Antibody mutations against a BrnT family toxin

The target, a BrnT family toxin: MKREILIEWDRKSSDHIYRHNISEKEVENVVNGRILIRNTSRKEEKLKEVIGESYERILFIVLKLYGNRYKVITARDATRAEKRLYMKRGK

The starting antibody Fv, numbered sequentially along each chain: VH: QVQLVQSGAEVKKPGASVKVSCKAFGYTFTYFSLHWVRQAPGQGLEWVGWIQPKDGITNYAQKFQGRVTMTRDTSISTAYMELSRLRSDDTAVYYCARHTYTENSADIWGQGTMVTVSS VL: DIQMTQSPSSVSASVGDRVTIACRASESVYFLLNWYQQRPGKAPQLLIYAASGLQSGVPSRFSGSGSGTDFTLTINSLQPEDFATYYCQQTFDTPETFGGGTKLEIK

The two are predicted to dock like this:
């Protein structure tokens, strides 16, 4: 059984990533593909950081668990350092 | 070299409309959202809305819904904000600002356009 | 709409002082909080992004902290050029509201 990251989309999260020139489809491609996950939280927030790829575009996505689904808090293109980390992890 | 240059000051009567332009230089216009922020004399910053230059999709603060229209012309890297049915409390400096997708912040601001509404 | 409350509304301080400015959101904006400096007669300039990220070219005496609803801008060793008004802004949800501003007056 493969565990999947299931995303609940609403107008706020869709509008938010769209302001960053990122589509829901690109986020879905990332979370359904090979990803680097960091259970990194800022001390006050427990958030999951995901780095992954959609058609050679490497994205950094921040998720929060809501029930049995994840809500996208923000998404952006990965920095050079994050891209290098992702490529280095090749597994 | 990266900059936003806005159109000049405007004086309008109540009930009129104003259209402010914001021309982008030194970067790819469609790669960043453009936000409009206004500031009444002696007051703080007020978010008006944003436009996505790539496809022209907009989002306006509810306060301005129905009176503001944001557009752009990608062939000349220029955005526009039109505010109609002007009132004296629309007197403000109107700024355009480039909003980065990677930092989610307004890193480049236009010089501002003073719009004065008086009878 | 998410309300952003800044305090204090103004502060007088001397060169060399440490100044702290608070910003509170009416609901969580996570880390999606920016700080801007506006000198008289000028457009705002970005200081801090994502609650704590220092914008390029901004002196290291400026720092930001906080998450969720409570955020702080700190200026260590205040300089004469820091005379300005400071605004927080949340970018989690539209309208991307600003705080009311904090005017820093240097004696």

All structures and binding outcomes described here were predicted by computer rather than measured.

1. The first variant carried heavy Tyr101Gln in CDR-H3. The starting antibody could not be placed reliably on the target, so the tyrosine's contacts were unknown. Predicted affinity was higher, and this became the parent sequence. Glutamine only grazed target His20, Arg76 and Asp77, suggesting that removing an ill-fitting ring mattered more than any new bond.

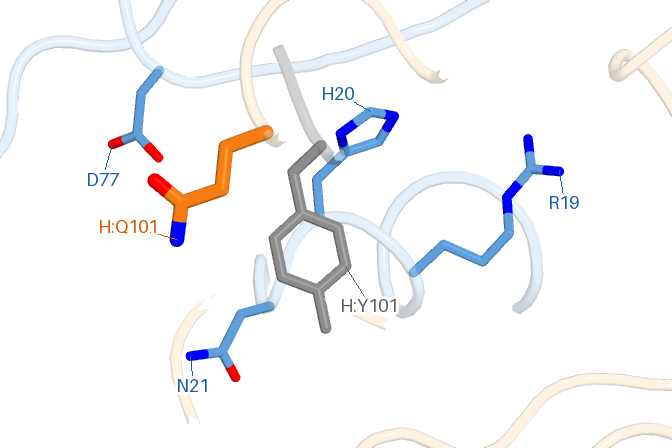
Heavy Tyr101Gln is shown with the old side chain gray, the new one orange, and target Arg19, His20, Asn21 and Asp77 blue. Dashes in these pictures mark polar contacts in a single prediction; the description keeps to bonds found in a majority of the models.

2. Heavy Lys54Gln changed a CDR-H2 lysine that brushed target Asn21. Predicted affinity was far lower, with no dependable binding geometry. So light a contact did not explain the loss.

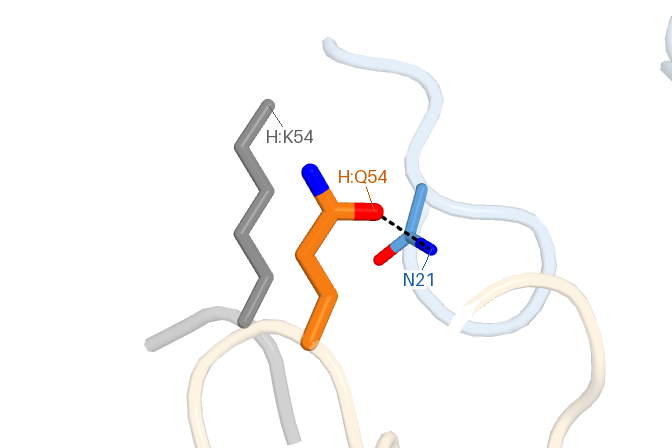
Heavy Lys54Gln is shown with target Asn21.

3. Light Leu32Phe replaced a CDR-L1 leucine resting against target Thr74. The variant had much lower predicted affinity and could not be positioned reliably. The space may have been too tight for a rigid ring.

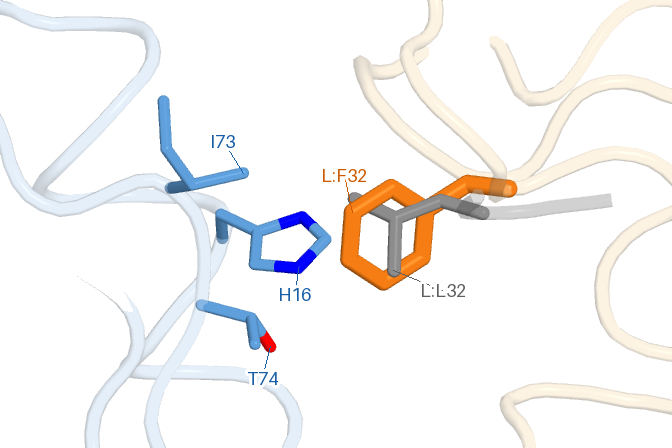
Light Leu32Phe appears with target His16, Ile73 and Thr74.

4. Light Glu96Trp altered a CDR-L3 glutamate that lay against target Arg19 in a salt bridge. Predicted affinity came out far lower, leaving the complex uncertain. Tryptophan could not pair with the arginine's charge and may also have crowded it.

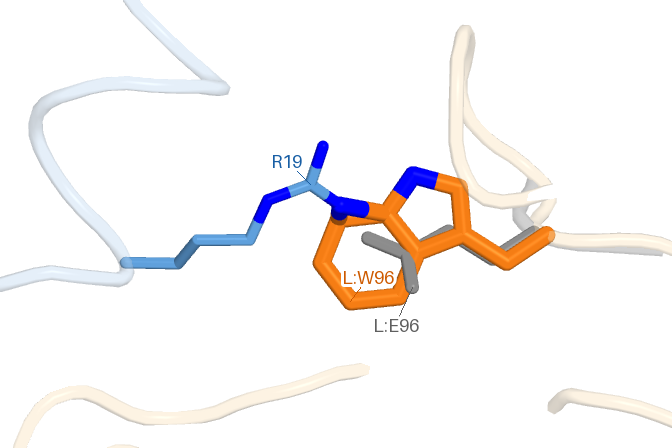
Light Glu96Trp appears with target Arg19.

5. Heavy Thr100Lys was combined with light Tyr30Met. The CDR-H3 threonine had skimmed target His20, while the CDR-L1 tyrosine had contacted target Glu45, Lys64 and Ile73 and hydrogen-bonded to Tyr66. Predicted affinity was far lower, and no clear pose emerged. Losing the well-connected ring was a plausible cause, but neither mutation was tested alone.

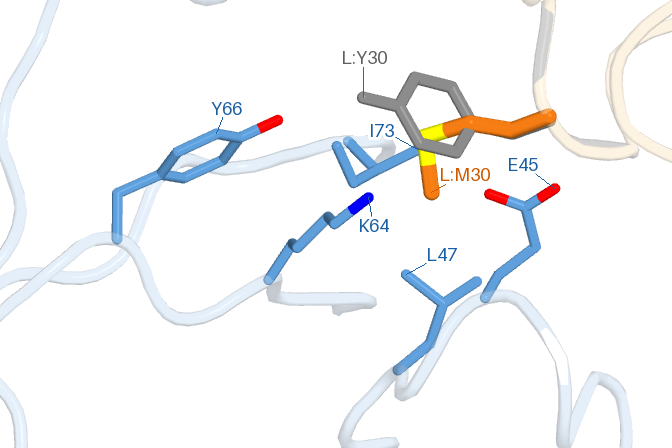
Light Tyr30Met is overlaid on the parent pose with target Glu45, Leu47, Lys64, Tyr66 and Ile73.

6. Heavy Gln101Arg came with light Thr91Tyr in CDR-L3. The glutamine had grazed target His20, Arg76 and Asp77, and the threonine's backbone had hydrogen-bonded to target His16 and Arg19. Far higher predicted affinity made this the parent sequence. Heavy Arg101 formed a salt bridge and a backbone-to-backbone hydrogen bond with target Asp77, despite the like charge of target Arg57 nearby. Light Tyr91 kept the bond to target Arg19, while heavy His35, Thr102 and Asn104 gained contacts. Charge pairing probably helped, though either mutation could have contributed.

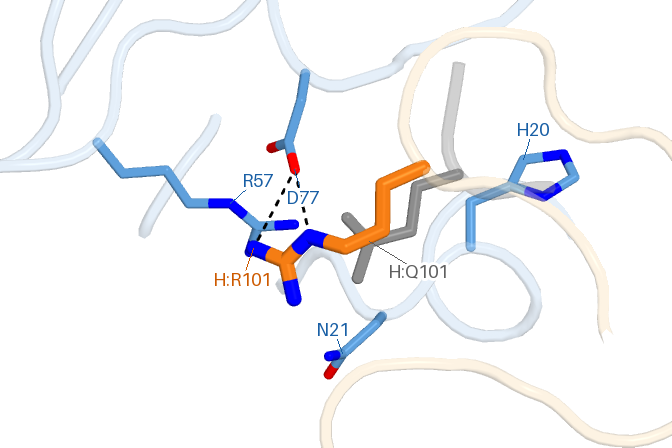
Heavy Gln101Arg is shown with target His20, Asn21, Arg57 and Asp77.

7. Heavy Arg101Glu reversed the charge of the residue paired with target Asp77. Predicted affinity was lower. Glutamate lay against target His20 instead, and both it and heavy Thr102 lost contact with Asp77, consistent with repulsion between the acids.

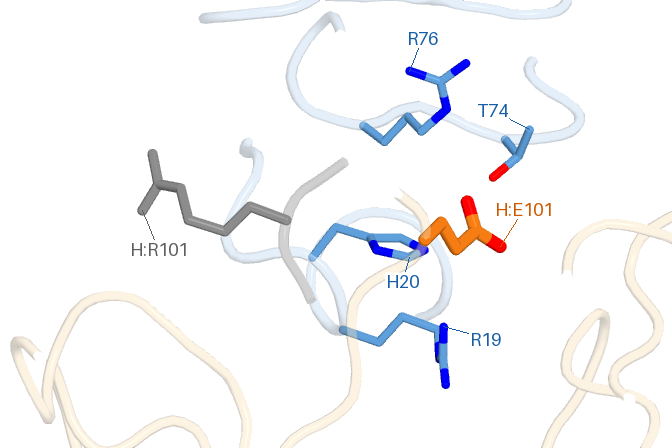
Heavy Arg101Glu appears with target Arg19, His20, Thr74 and Arg76, with the parent overlaid on the variant's pose.

8. Heavy Ser33Ile replaced a CDR-H1 serine that hydrogen-bonded to the backbone of target Arg19. The result was lower predicted affinity. Isoleucine touched that arginine, but heavy His35 no longer did. Nonpolar contact apparently could not make up for the hydroxyl's bond.

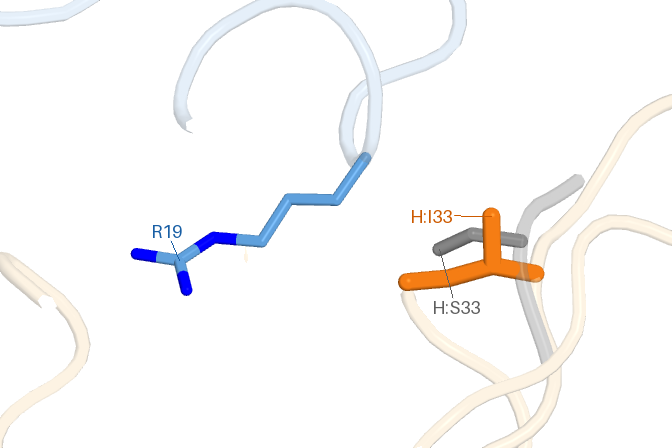
Heavy Ser33Ile is shown with target Arg19.

9. Light Tyr91Ser shortened a residue whose backbone bonded to target Arg19. Predicted affinity was lower. That bond survived, but heavy His35 and light Glu96 lost their packing against the arginine, suggesting that the ring had supported the surrounding interface.

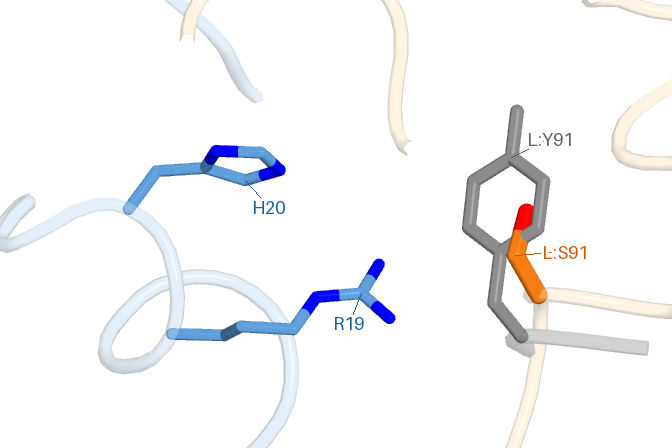
Light Tyr91Ser appears with target Arg19 and His20.

10. Light Thr94Leu and Glu96Leu changed two CDR-L3 residues touching target Arg19, including its salt-bridge partner. Together they gave far lower predicted affinity and no trustworthy pose. As in variant 4, losing the acid was a likely cause, although the two mutations' effects could not be separated.

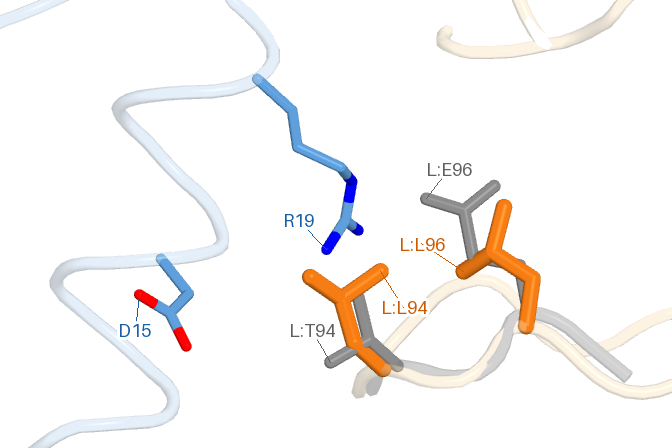
Light Thr94Leu and Glu96Leu are shown with target Arg19.

11. Light Tyr91Arg exchanged the tyrosine that was backbone-bonded to target Arg19 for a basic residue. Predicted affinity was much lower, and the antibody's placement became uncertain. Repulsion from that target arginine may have compounded the loss of the ring.

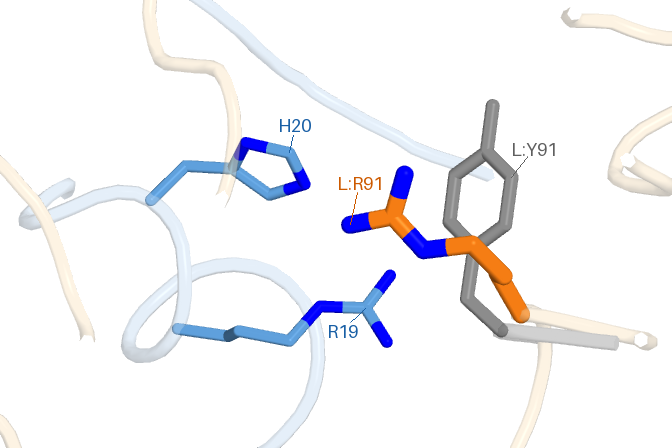
Light Tyr91Arg appears with target Arg19 and His20.

12. Heavy Trp50Arg replaced a CDR-H2 tryptophan lying against Tyr18 and Arg19 on a target helix. This variant had lower predicted affinity. The new arginine touched only Arg19, and heavy Gln52 lost its hydrogen bond to the Tyr18 backbone. A broad, neutral ring probably covered this helix better.

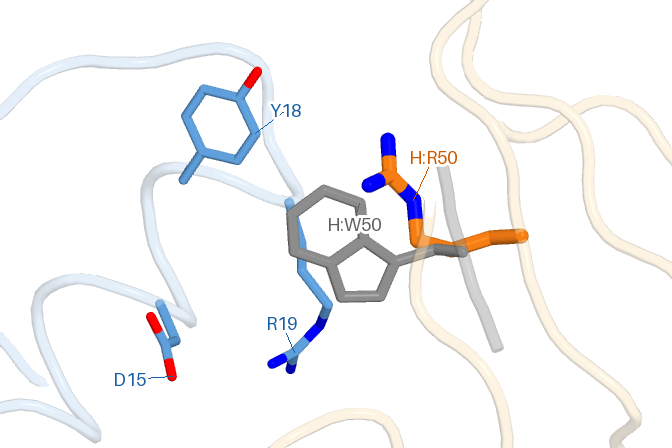
Heavy Trp50Arg is shown with target Asp15, Tyr18 and Arg19.

13. Heavy Asp55Val altered a CDR-H2 aspartate that touched and hydrogen-bonded to target Tyr18. Predicted affinity was essentially unchanged, and the parent sequence was retained. Valine merely brushed target Asn21, while heavy Gln52 gained contact with target Arg19. The aspartate's bond seemed dispensable or compensated.

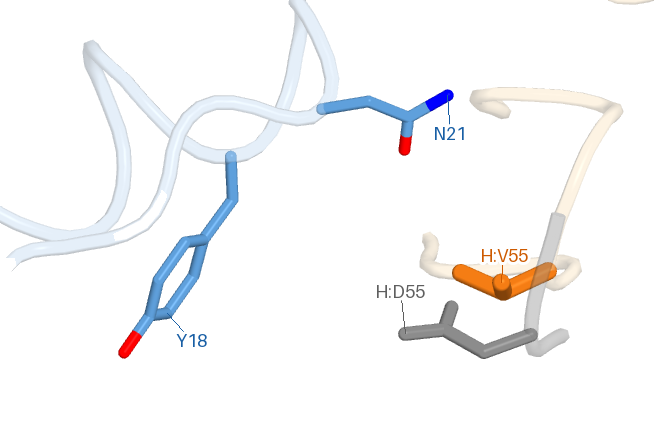
Heavy Asp55Val appears with target Tyr18 and Asn21.

14. Heavy Asn104Arg changed a CDR-H3 asparagine that nestled against target His20 and hydrogen-bonded to it and to the Ala75 backbone. Predicted affinity was far lower, with no reliable complex. Arginine was probably too long for this polar niche, and its charge may have been unwelcome.

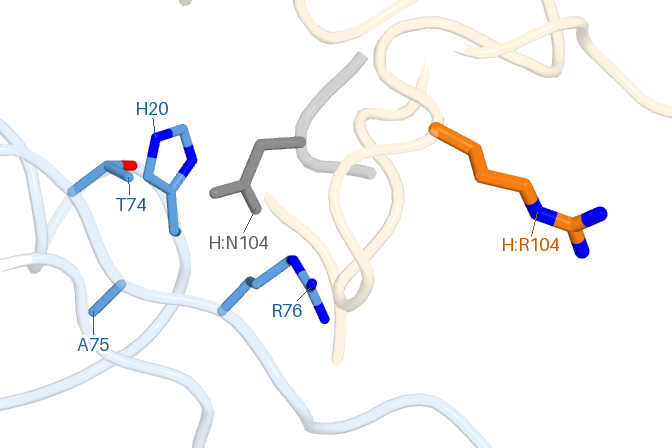
Heavy Asn104Arg is overlaid on the parent pose with target His20, Thr74, Ala75 and Arg76.

15. Heavy Ile57Tyr replaced a CDR-H2 isoleucine resting on target Tyr18. Predicted affinity was higher, and the mutation joined the parent sequence. Tyrosine kept the same partner, while light Phe31 lost contact with target Arg42. Ring-to-ring packing may have helped, but the contacts alone did not explain the gain.

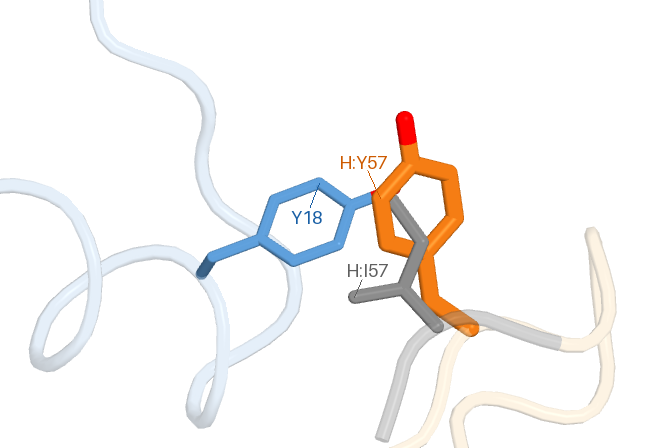
Heavy Ile57Tyr is shown with target Tyr18.

16. Heavy Arg101Gln was paired with light Phe92Gln. The arginine had formed a salt bridge with target Asp77, and the CDR-L3 phenylalanine had leaned on target Lys12 while its backbone bonded to His16 and Arg19. Predicted affinity came out lower. Heavy Gln101 kept only the backbone bond to Asp77, and light Gln92 hydrogen-bonded to Lys12 and His16. Losing the salt bridge probably hurt, as in variant 7, though the missing ring may also have mattered.

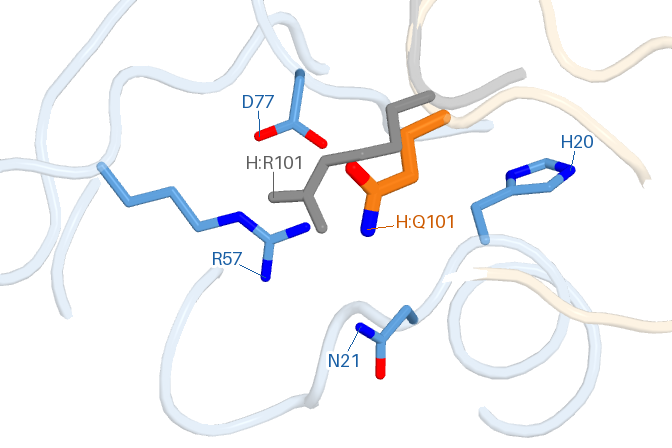
Heavy Arg101Gln appears with target His20, Asn21, Arg57 and Asp77.

17. Heavy His99Val changed a CDR-H3 histidine with no consistent target contact. With higher predicted affinity, this became the parent sequence. Valine scarcely reached target Arg19, but heavy Tyr57, Arg101 and Asn104 gained contacts with target Asp15, Asn21 and Arg19, respectively, while some other contacts lapsed. The smaller residue may have let the loops settle more favorably.

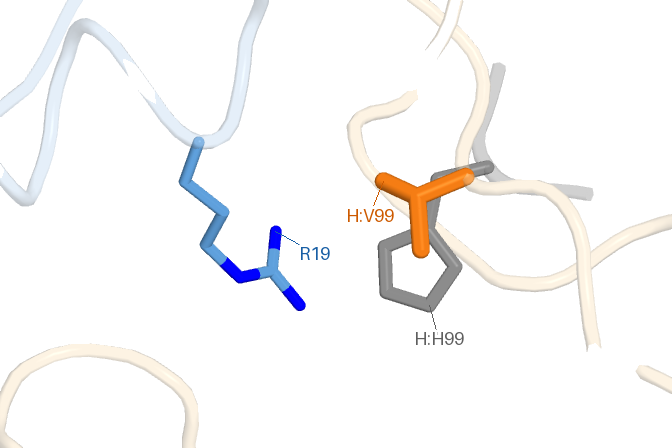
Heavy His99Val is shown with target Arg19.

18. Heavy Asn104Tyr replaced the asparagine that now hydrogen-bonded to target His20 and, through its backbone, Arg19. Predicted affinity was far lower. Tyrosine contacted target His20, Ala75 and Arg76 and bonded to the backbone there, but the Arg19 bond disappeared, and heavy His35, Gln52 and Tyr57 lost contacts. Its bulk may have loosened the hold on the helix.

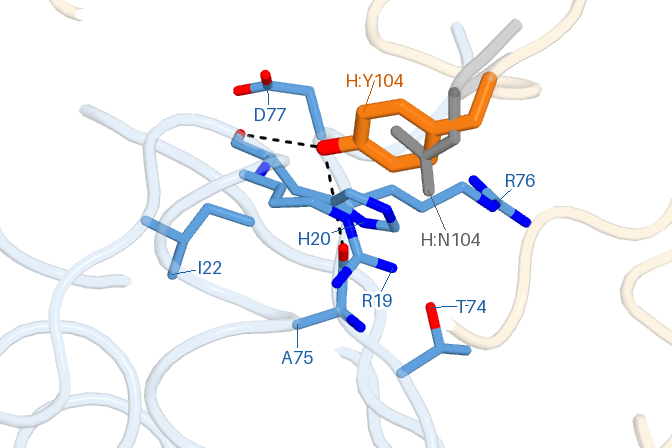
Heavy Asn104Tyr appears with target residues including Arg19, His20, Ala75 and Arg76.

Variant 17 was the best overall, with far higher predicted affinity than the start. It carried heavy Ile57Tyr, His99Val and Tyr101Arg, plus light Thr91Tyr.

Its sequence: VH: QVQLVQSGAEVKKPGASVKVSCKAFGYTFTYFSLHWVRQAPGQGLEWVGWIQPKDGYTNYAQKFQGRVTMTRDTSISTAYMELSRLRSDDTAVYYCARVTRTENSADIWGQGTMVTVSS VL: DIQMTQSPSSVSASVGDRVTIACRASESVYFLLNWYQQRPGKAPQLLIYAASGLQSGVPSRFSGSGSGTDFTLTINSLQPEDFATYYCQQYFDTPETFGGGTKLEIK

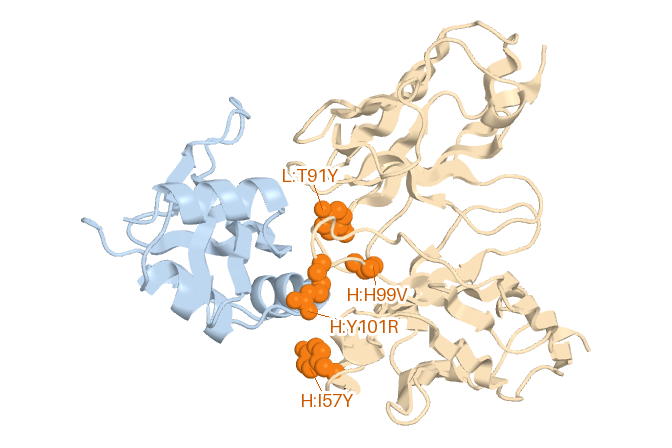
The final complex is shown with the target pale blue, the antibody pale orange, and side chains that differ from the start as orange spheres.

The predictions favored surrounding the target's Tyr18 and Arg19 helix with aromatic rings and well-placed polar groups. Heavy Trp50 and Tyr57 and light Tyr91 supplied the rings, light Glu96 paired its negative charge with Arg19, and the small hydroxyl of heavy Ser33 reached that residue's backbone. In CDR-H3, they favored arginine at 101 for target Asp77, compact asparagine at 104 for target His20, and valine over histidine at 99. Light Tyr30, Phe31 and Leu32 covered a second patch around target Ile73 and Thr74 with aromatic and aliphatic side chains.

The predictions argued against enlarging heavy 33, heavy 104 or light 32, removing the acid at light 96, adding one at heavy 101, or placing arginine at heavy 50 or light 91, beside target Arg19. They also favored keeping heavy Lys54 despite its slight contact, whereas heavy Asp55 tolerated valine.